Client: The target is a plasmid stabilization protein from unclassified Acidobacteriota, possibly just one domain: MNVSEPASLELTEAVRWYEERRPGWGSRLFDSVTDALTLIEAYSEIGSVRQGPFSARQFRVRGFPYVIVYRVRSDDIYVVAVAHTSRRPGYWSHRD

The starting nanobody is: EVQLVESGGGLVQAGGSLRLSCVASGITISNHLLAWYRQPPGNERDWVATIFLGGTSYADSVKGRFTVSRDNAKNTLYLQMNSLEPEDTATYYCWDYRSRIWGQGTLVTVSS

Here is the predicted structure of the unmutated complex.
């Protein structure tokens, strides 16, 4: 599994945002993301297919308004985004 | 037992540089979300920088002067501090969001 640099940055920013507002919640978000990534690694087709020209899947981060956007590639799973559910759908579509 | 141990603090003149280290034991930090915090004398602990894989973020007060990095082979987190100012005087702590552990801290004193 490979996590894109934009997705890594989104996660660090989200964790910081939650920790600032409520101590311990950044760690809870990171735990929930880690659980989601573990499930995606074990069950690559668990996420819902998003519409559009790219074969991207989404999997919800439990307990937080985030989704993991990922693609199943021939040799691995590529995490495109850690996307807040309020953002415009497909804003990440130009990411490789 | 899981431990984080900071080192590299000391007394430095304004404009100088220091490199802090945070050595982890009892865990492998390669996929951890790690941060540097600092506590100025008589104040609350403030966030400095965060790293996860290839993603880094910085407090506005340190952008362009501080660089967080990691050496997975040495299980070590680094903070390179350049162009130090007296306002950077603090005890610096490393923090691991995954294990929820603080280090003991290392004191940085920047004299004018």
């Amino acid at each position: 599994m490979n996590v894109s640099e934009p997705a890594s940055l989104e996660l660090t920013e989200a964790v910081r945002w939650y920790e600032e507002r409520r101590p311990g919640w950044g760690s809870r978000l990171f735990d929930s993301v880690t659980d989601a990534l573990t499930l995606i690694e074990a069950y690559s087709e668990i996420g819902s297919v998003r519409q559009g020209p790219f074969s991207a899947r989404q999997f919800r981060v439990r307990g937080f308004p985030y989704v993991i956007v990922y693609r199943v590639r021939s040799d691995d799973i590529y995490v495109v985004a850690v996307a807040h559910t309020s953002r415009r759908p497909g804003y990440w579509s130009h990411r490789d | 037992e899981v431990q984080l141990v900071e080192s590299g603090g000391g007394l430095v003149q304004a404009g100088g540089s220091l490199r802090l280290s945070c050595v982890a034991s009892g865990i492998t930090i390669s996929n951890h979300l790690l941060a540097w915090y600092r506590q100025p004398p008589g104040n609350e602990r403030d966030w400095v920088a965060t790293i996860f894989l290839g993603g880094t973020s910085y407090a506005d007060s340190v952008k362009g002067r501080f660089t967080v990095s990691r050496d997975n082979a040495k299980n070590t987190l680094y903070l390179q501090m350049n162009s130090l100012e007296p306002e950077d005087t603090a005890t610096y702590y490393c923090w691991d969001y995954r294990s929820r552990i603080w280090g003991q801290g290392t004191l940085v004193t920047v004299s004018s």

Where do they meet?

Consultant: On a largely helical surface, where the target's Leu11, Val15 and Phe30 offer hydrophobic contact amid charged residues such as Arg16, Glu19 and Asp31. All three nanobody CDR loops take part, and numbering is sequential along each chain. Structures and binding effects alike are computed, not measured, and may be mistaken.

Client: Substitutions are always in the binder. What about p.Thr50Ser, p.Gly55Arg, p.Ser57Gly and p.Tyr97Phe together?

Consultant: In CDR2, Thr50 rests on target Thr12, which Gly55 and Ser57 graze. In CDR3, Tyr97 covers target Val15, Glu19, Gly26 and Ser27. This candidate is a much poorer predicted binder. Arg55 reaches the target's Val3 backbone, but Phe97 covers less, the Thr12 contacts fade, and binder Arg100 loses its salt bridge to target Asp31. No single substitution can be blamed.

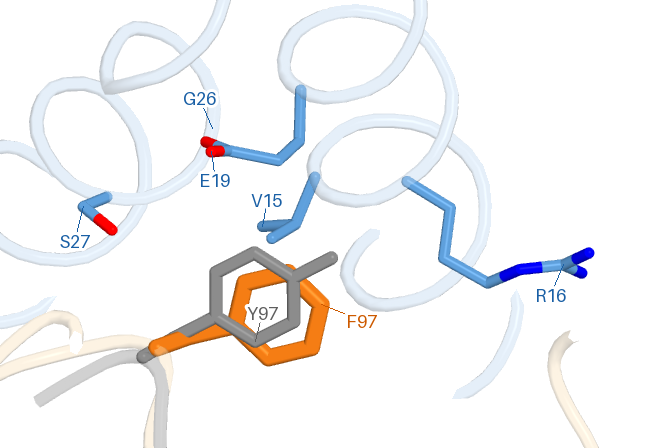
p.Tyr97Phe beside target Val15, Glu19 and Ser27, with the old side chain gray, the new orange and target residues blue. The close-ups each come from a single predicted structure, whose polar contacts are dashed; only those that persist from model to model count as bonds in the text.

Client: And p.Ile51Leu, p.Gly54Ala, p.Arg98Tyr and p.Arg100Lys?

Consultant: Ile51 and Gly54 only skim the target. Arg98 lies against its Phe30, while Arg100 meets Ser27 and pairs with Asp31. The result is a large predicted loss. Lys100 keeps the salt bridge, but Tyr98 hardly reaches Phe30, and binder Phe52 leaves it. Loosening that hydrophobic contact may outweigh new framework contacts with target Glu19.

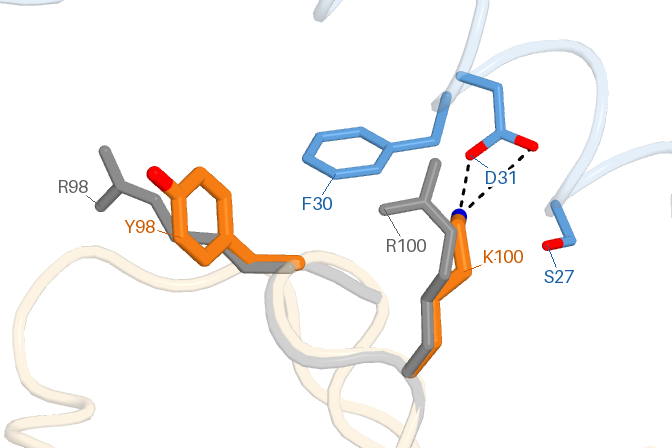
p.Arg100Lys and p.Arg98Tyr near target Ser27, Phe30 and Asp31, with the old binder laid onto the new pose.

Client: What does p.Gly55Asn do alone?

Consultant: Gly55 brushes target Ser8, Leu9 and Thr12. The candidate is predicted to bind more weakly. Asn55 hydrogen-bonds to Ser8, yet binder Phe52 loses Ser8 and Arg100 loses its salt bridge. A side chain this size may nudge the binder out of place.

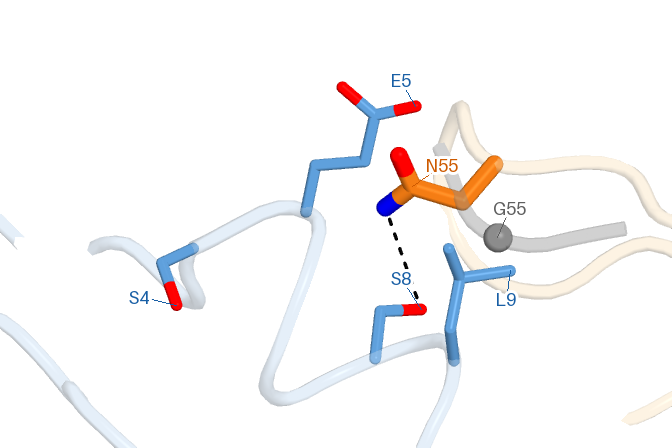
p.Gly55Asn near target Glu5, Ser8 and Leu9.

Client: How about p.Arg98Lys?

Consultant: Arg98 leans on target Phe30. Lysine gives a better predicted binder, which becomes the running best. It keeps the positive charge and the Phe30 contact, so the contacts don't explain the gain.

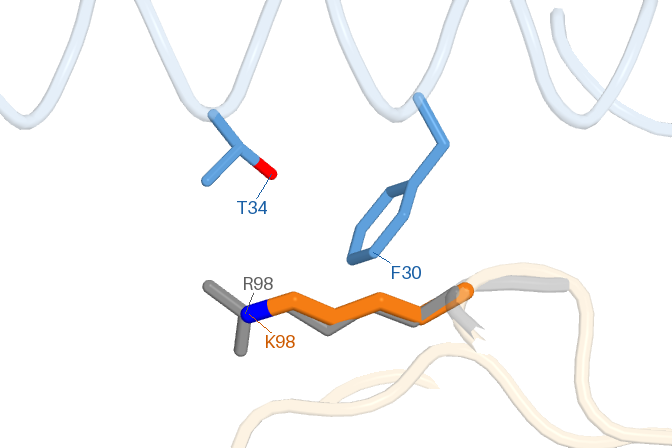
p.Arg98Lys beside target Phe30 and Thr34.

Client: On that background, p.Gly54Thr with p.Gly55Ala?

Consultant: Both glycines hover near target Glu5 and Ser8. The pair brings a predicted gain and is carried forward. Thr54 only grazes Glu5, but Ala55 settles against target Ser8 and Leu9, and binder Leu33 and Phe52 reach target Thr12. A methyl group may fill the gap without crowding it, though the substitutions aren't separated here.

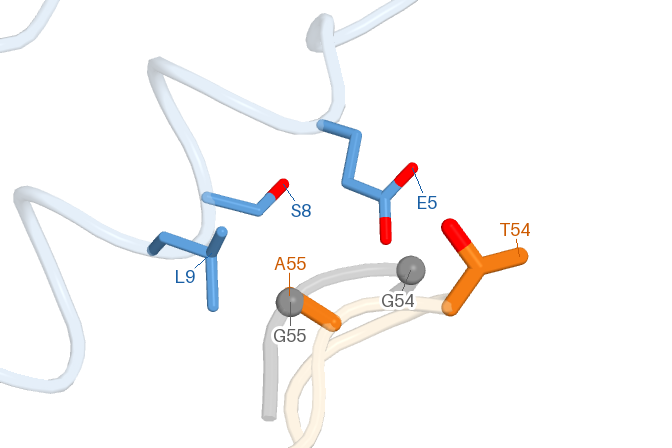
p.Gly55Ala and p.Gly54Thr near target Glu5, Ser8 and Leu9.

Client: What about p.Leu53Ile, p.Ser57Asn, p.Tyr97Lys and p.Lys98His?

Consultant: Leu53 touches target Val3, Ser57 skims Thr12, Tyr97 covers Val15, and Lys98 now contacts both Phe30 and Asp31. This candidate is predicted to bind far more weakly, with no reliable placement on the target. Losing Tyr97's ring and Lys98's salt bridge together is a plausible cause.

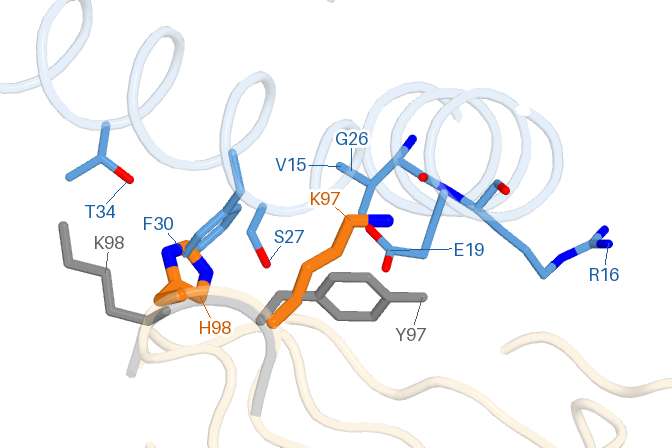
p.Tyr97Lys and p.Lys98His laid onto the earlier pose, near target Val15, Glu19 and Phe30.

Client: In CDR1, p.His32Ser with p.Leu33Met?

Consultant: His32 grazes target Phe30, while Leu33 contacts Thr12, Val15 and Phe30. Predicted binding is about the same, so the running best stays. Ser32 makes no lasting contact. Met33 adds target Leu11, perhaps offset by binder Arg100 losing its salt bridge.

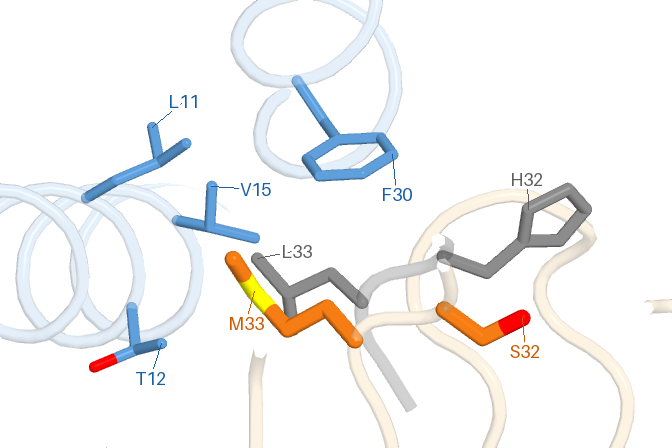
p.Leu33Met and p.His32Ser near target Leu11, Val15 and Phe30.

Client: And p.Leu33Met by itself?

Consultant: Leu33 starts from that same hydrophobic patch, and again there is no real predicted change. The longer, flexible methionine reaches target Leu11, while binder Lys98 loses its bridge to target Asp31. Either hydrophobic side chain seems to serve.

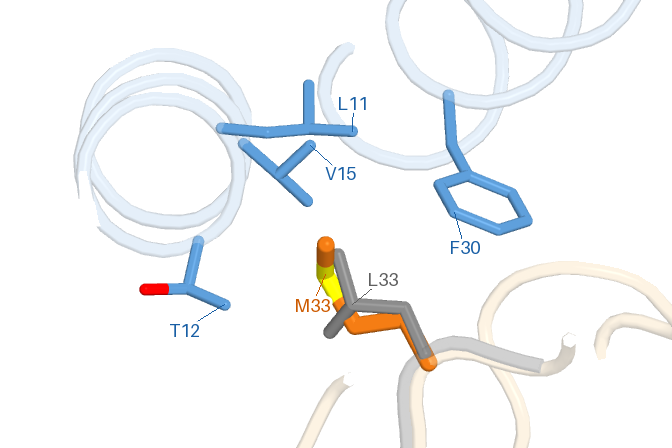
p.Leu33Met among target Leu11, Thr12, Val15 and Phe30.

Client: What happens with p.Tyr97Pro?

Consultant: Tyr97 spans target Val15, Glu19 and Gly26, and its backbone hydrogen-bonds to Ser27. Proline causes a large predicted loss. It keeps Val15 and the hydrogen bond but gives up Glu19 and Gly26. Tyrosine's broad reach probably matters, and proline may also constrain the loop.

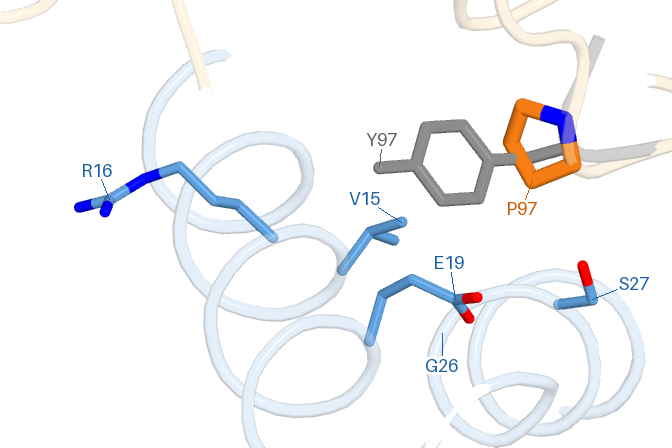
p.Tyr97Pro near target Val15, Glu19, Gly26 and Ser27.

Client: And p.Ser57Asp?

Consultant: Ser57 has only a glancing contact with target Thr12. Predicted binding is essentially unchanged. Asp57 gains target Leu9 but brings its negative charge close to Glu13, so contact and repulsion may cancel.

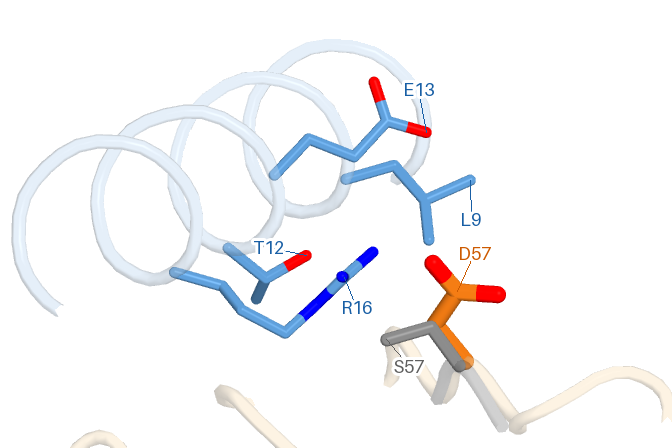
p.Ser57Asp near target Leu9, Thr12 and Glu13.

Client: What of p.Asn31Lys, p.His32Ser, p.Leu33Met and p.Ser57Ile?

Consultant: Asn31 and His32 brush target Phe30, Leu33 sits on the hydrophobic patch, and Ser57 grazes Thr12. This candidate is predicted to bind more tightly and becomes the running best. Ile57 lies across target Thr12, Glu13 and Arg16, probably using their nonpolar carbons, and binder Lys98 gains a hydrogen bond to target Thr34. Since the changes at 32 and 33 were neutral and Lys31 makes no lasting contact, Ile57 is the likeliest contributor, though it isn't isolated.

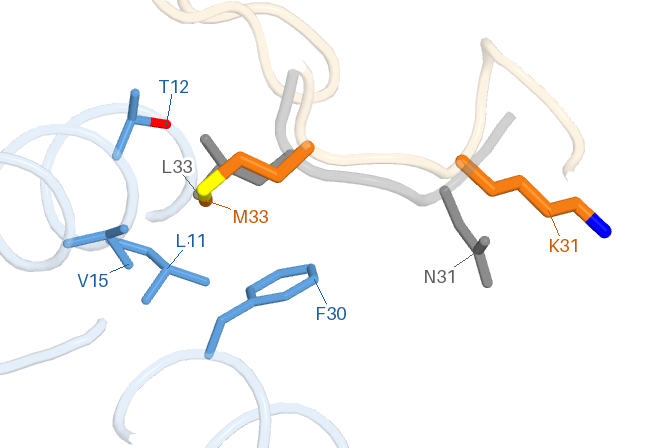
p.Leu33Met and p.Asn31Lys near target Leu11, Val15 and Phe30.

Client: From there, p.Thr50Ser, p.Phe52Leu, p.Leu53Val and p.Ile57Leu?

Consultant: Thr50 and Ile57 both meet target Thr12, Phe52 presses against Leu11 and Phe30, and Leu53 touches Val3. The candidate is a far poorer predicted binder, and its position on the target is uncertain. Shrinking three CDR2 side chains at once may remove too much contact surface.

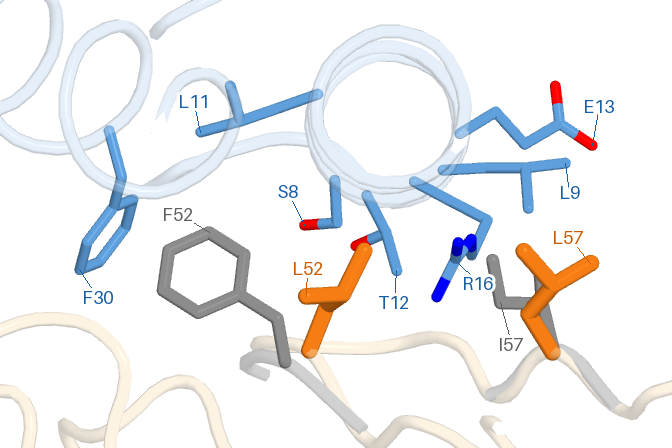
p.Ile57Leu and p.Phe52Leu laid onto the earlier pose, near target Leu11, Thr12, Arg16 and Phe30.

Client: How does p.Phe52Tyr fare?

Consultant: Phe52 spans target Leu11 and Phe30. Tyrosine is about level in predicted binding and isn't adopted. It keeps both contacts and adds target Ser8, suggesting that the ring does the work and a hydroxyl is tolerated.

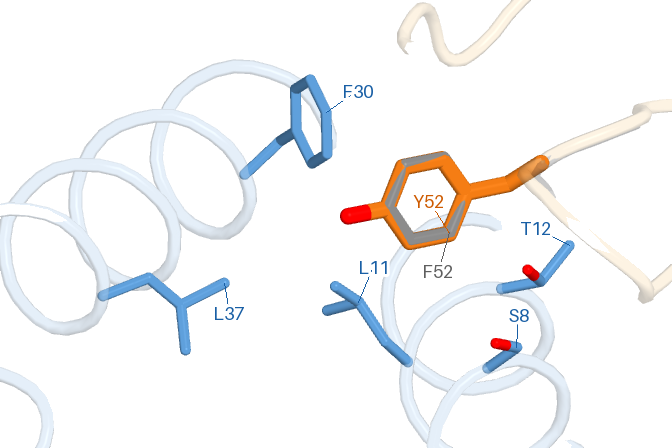
p.Phe52Tyr beside target Ser8, Leu11 and Phe30.

Client: And p.Phe52Asn with p.Tyr97Asn?

Consultant: These rings cover target Leu11 and Phe30, and Val15 through to Glu19 and Ser27, respectively. The predicted loss is large, and the binder docks differently. Asn52 hydrogen-bonds to target Asp31 and Thr34, while Asn97 only skims Gly24, Ser27 and Arg28. Small polar groups apparently cannot replace the two aromatic surfaces.

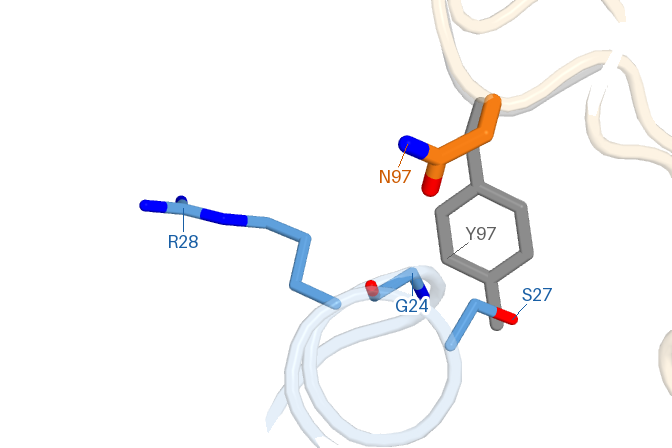
p.Tyr97Asn near target Gly24, Ser27 and Arg28, with the old binder laid onto the new pose.

Client: What about p.Ile57Leu alone?

Consultant: Ile57 contacts target Thr12, Glu13 and Arg16. The prediction hardly moves. Leucine keeps all three, so hydrophobic bulk seems to matter more than branching. This substitution alone therefore doesn't explain the earlier loss that included it.

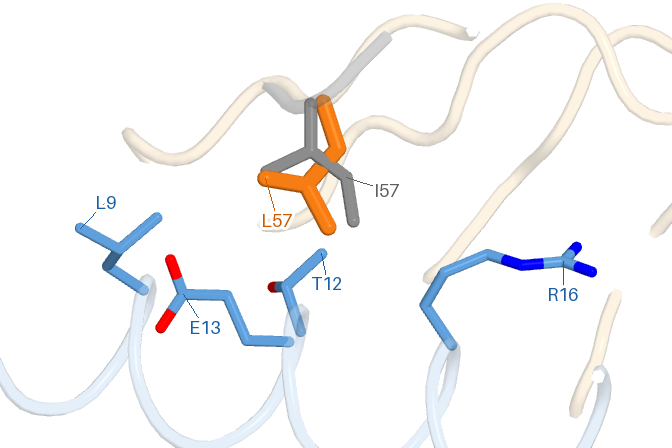
p.Ile57Leu beside target Thr12, Glu13 and Arg16.

Client: Consider p.Phe52Leu, p.Leu53Val, p.Ala55Thr and p.Ile57Val.

Consultant: Phe52 meets target Leu11 and Phe30, Leu53 meets Val3, Ala55 meets Ser8 and Leu9, and Ile57 reaches Arg16. This candidate is predicted to bind much more weakly. The pose shifts: Leu52 loses Phe30, Val53 loses Val3, Val57 loses Arg16, and Thr55 moves toward Val3. Binder Tyr97 also lets go of target Ser27. Both the missing ring and added bulk at 55 could contribute.

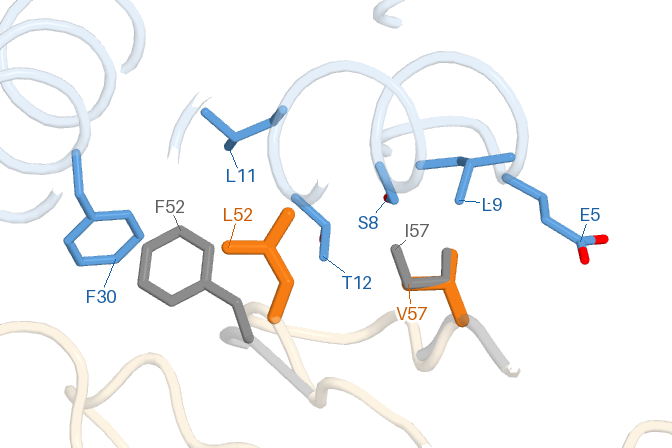
p.Ile57Val and p.Phe52Leu near target Leu9, Leu11, Thr12 and Phe30, with the old binder laid onto the new pose.

Client: What about reverting with p.Met33Leu and p.Thr54Gly?

Consultant: Met33 contacts target Leu11, Thr12, Val15 and Phe30, and Thr54 rests on Glu5. Predicted binding stays about level, and the running best stands. Leu33 retains Val15 and Phe30, while Gly54 merely brushes the target. That hints that Ala55 mattered more than Thr54 in their joint gain.

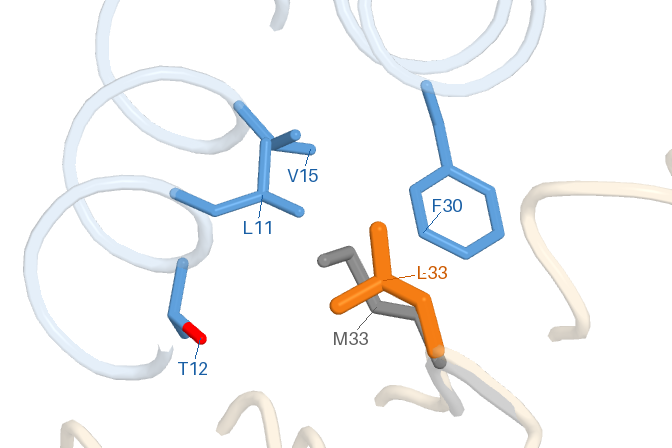
p.Met33Leu among target Leu11, Thr12, Val15 and Phe30.

Client: And p.Leu53Val with p.Thr54Leu?

Consultant: Leu53 touches target Val3, and Thr54 touches Glu5. There is no appreciable predicted change. Val53 loosens from Val3, while Leu54 keeps Glu5 and adds a backbone hydrogen bond to target Ser8. This edge of the interface seems forgiving.

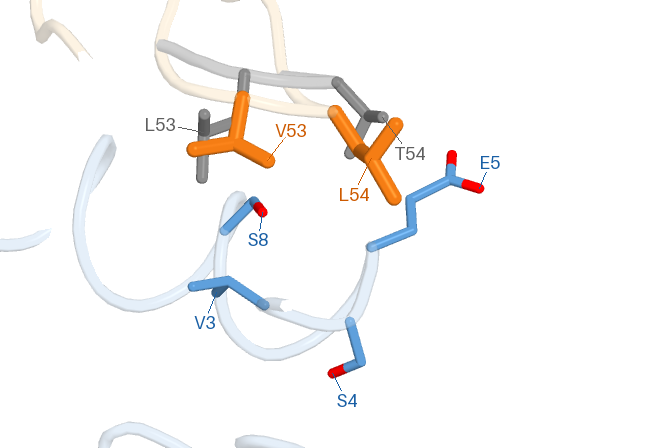
p.Leu53Val and p.Thr54Leu near target Val3, Glu5 and Ser8.

Client: Which design is best overall?

Consultant: The one carrying p.Asn31Lys, p.His32Ser, p.Leu33Met, p.Gly54Thr, p.Gly55Ala, p.Ser57Ile and p.Arg98Lys. It is a far better predicted binder than the start, with a confidently modelled interface: EVQLVESGGGLVQAGGSLRLSCVASGITISKSMLAWYRQPPGNERDWVATIFLTATIYADSVKGRFTVSRDNAKNTLYLQMNSLEPEDTATYYCWDYKSRIWGQGTLVTVSS

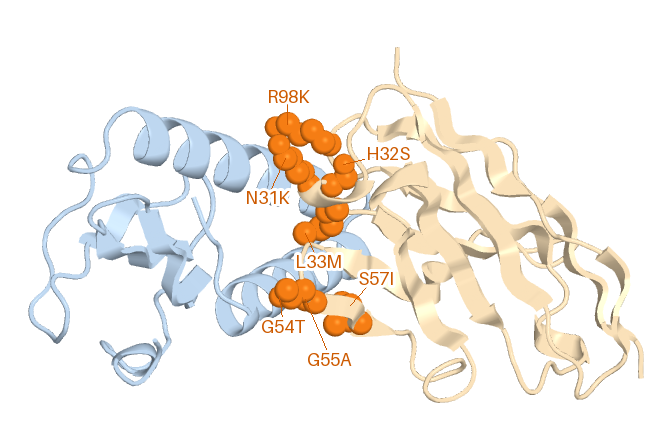
The final complex, with the target pale blue, the binder pale orange and side chains that differ from the start as orange spheres.

Client: So what does this target want from a binder?

Consultant: The predictions favor covering its Leu11, Val15 and Phe30 with leucine or methionine at binder position 33, phenylalanine or tyrosine at 52, and tyrosine at 97. They favor alanine at 55 against target Ser8 and Leu9, and isoleucine or leucine at 57 across Thr12, Glu13 and Arg16. Lysine at 98 and arginine at 100 complement target Asp31, while binder Trp47 and Thr50 support Arg16 and Thr12. Positions 32, 53 and 54 look tolerant.

They disfavor proline at 97 and, mostly on evidence from combined substitutions, losing either aromatic ring, putting anything larger than alanine at 55, or trimming several CDR2 side chains together. New hydrogen bonds do not appear to make up for lost hydrophobic contact.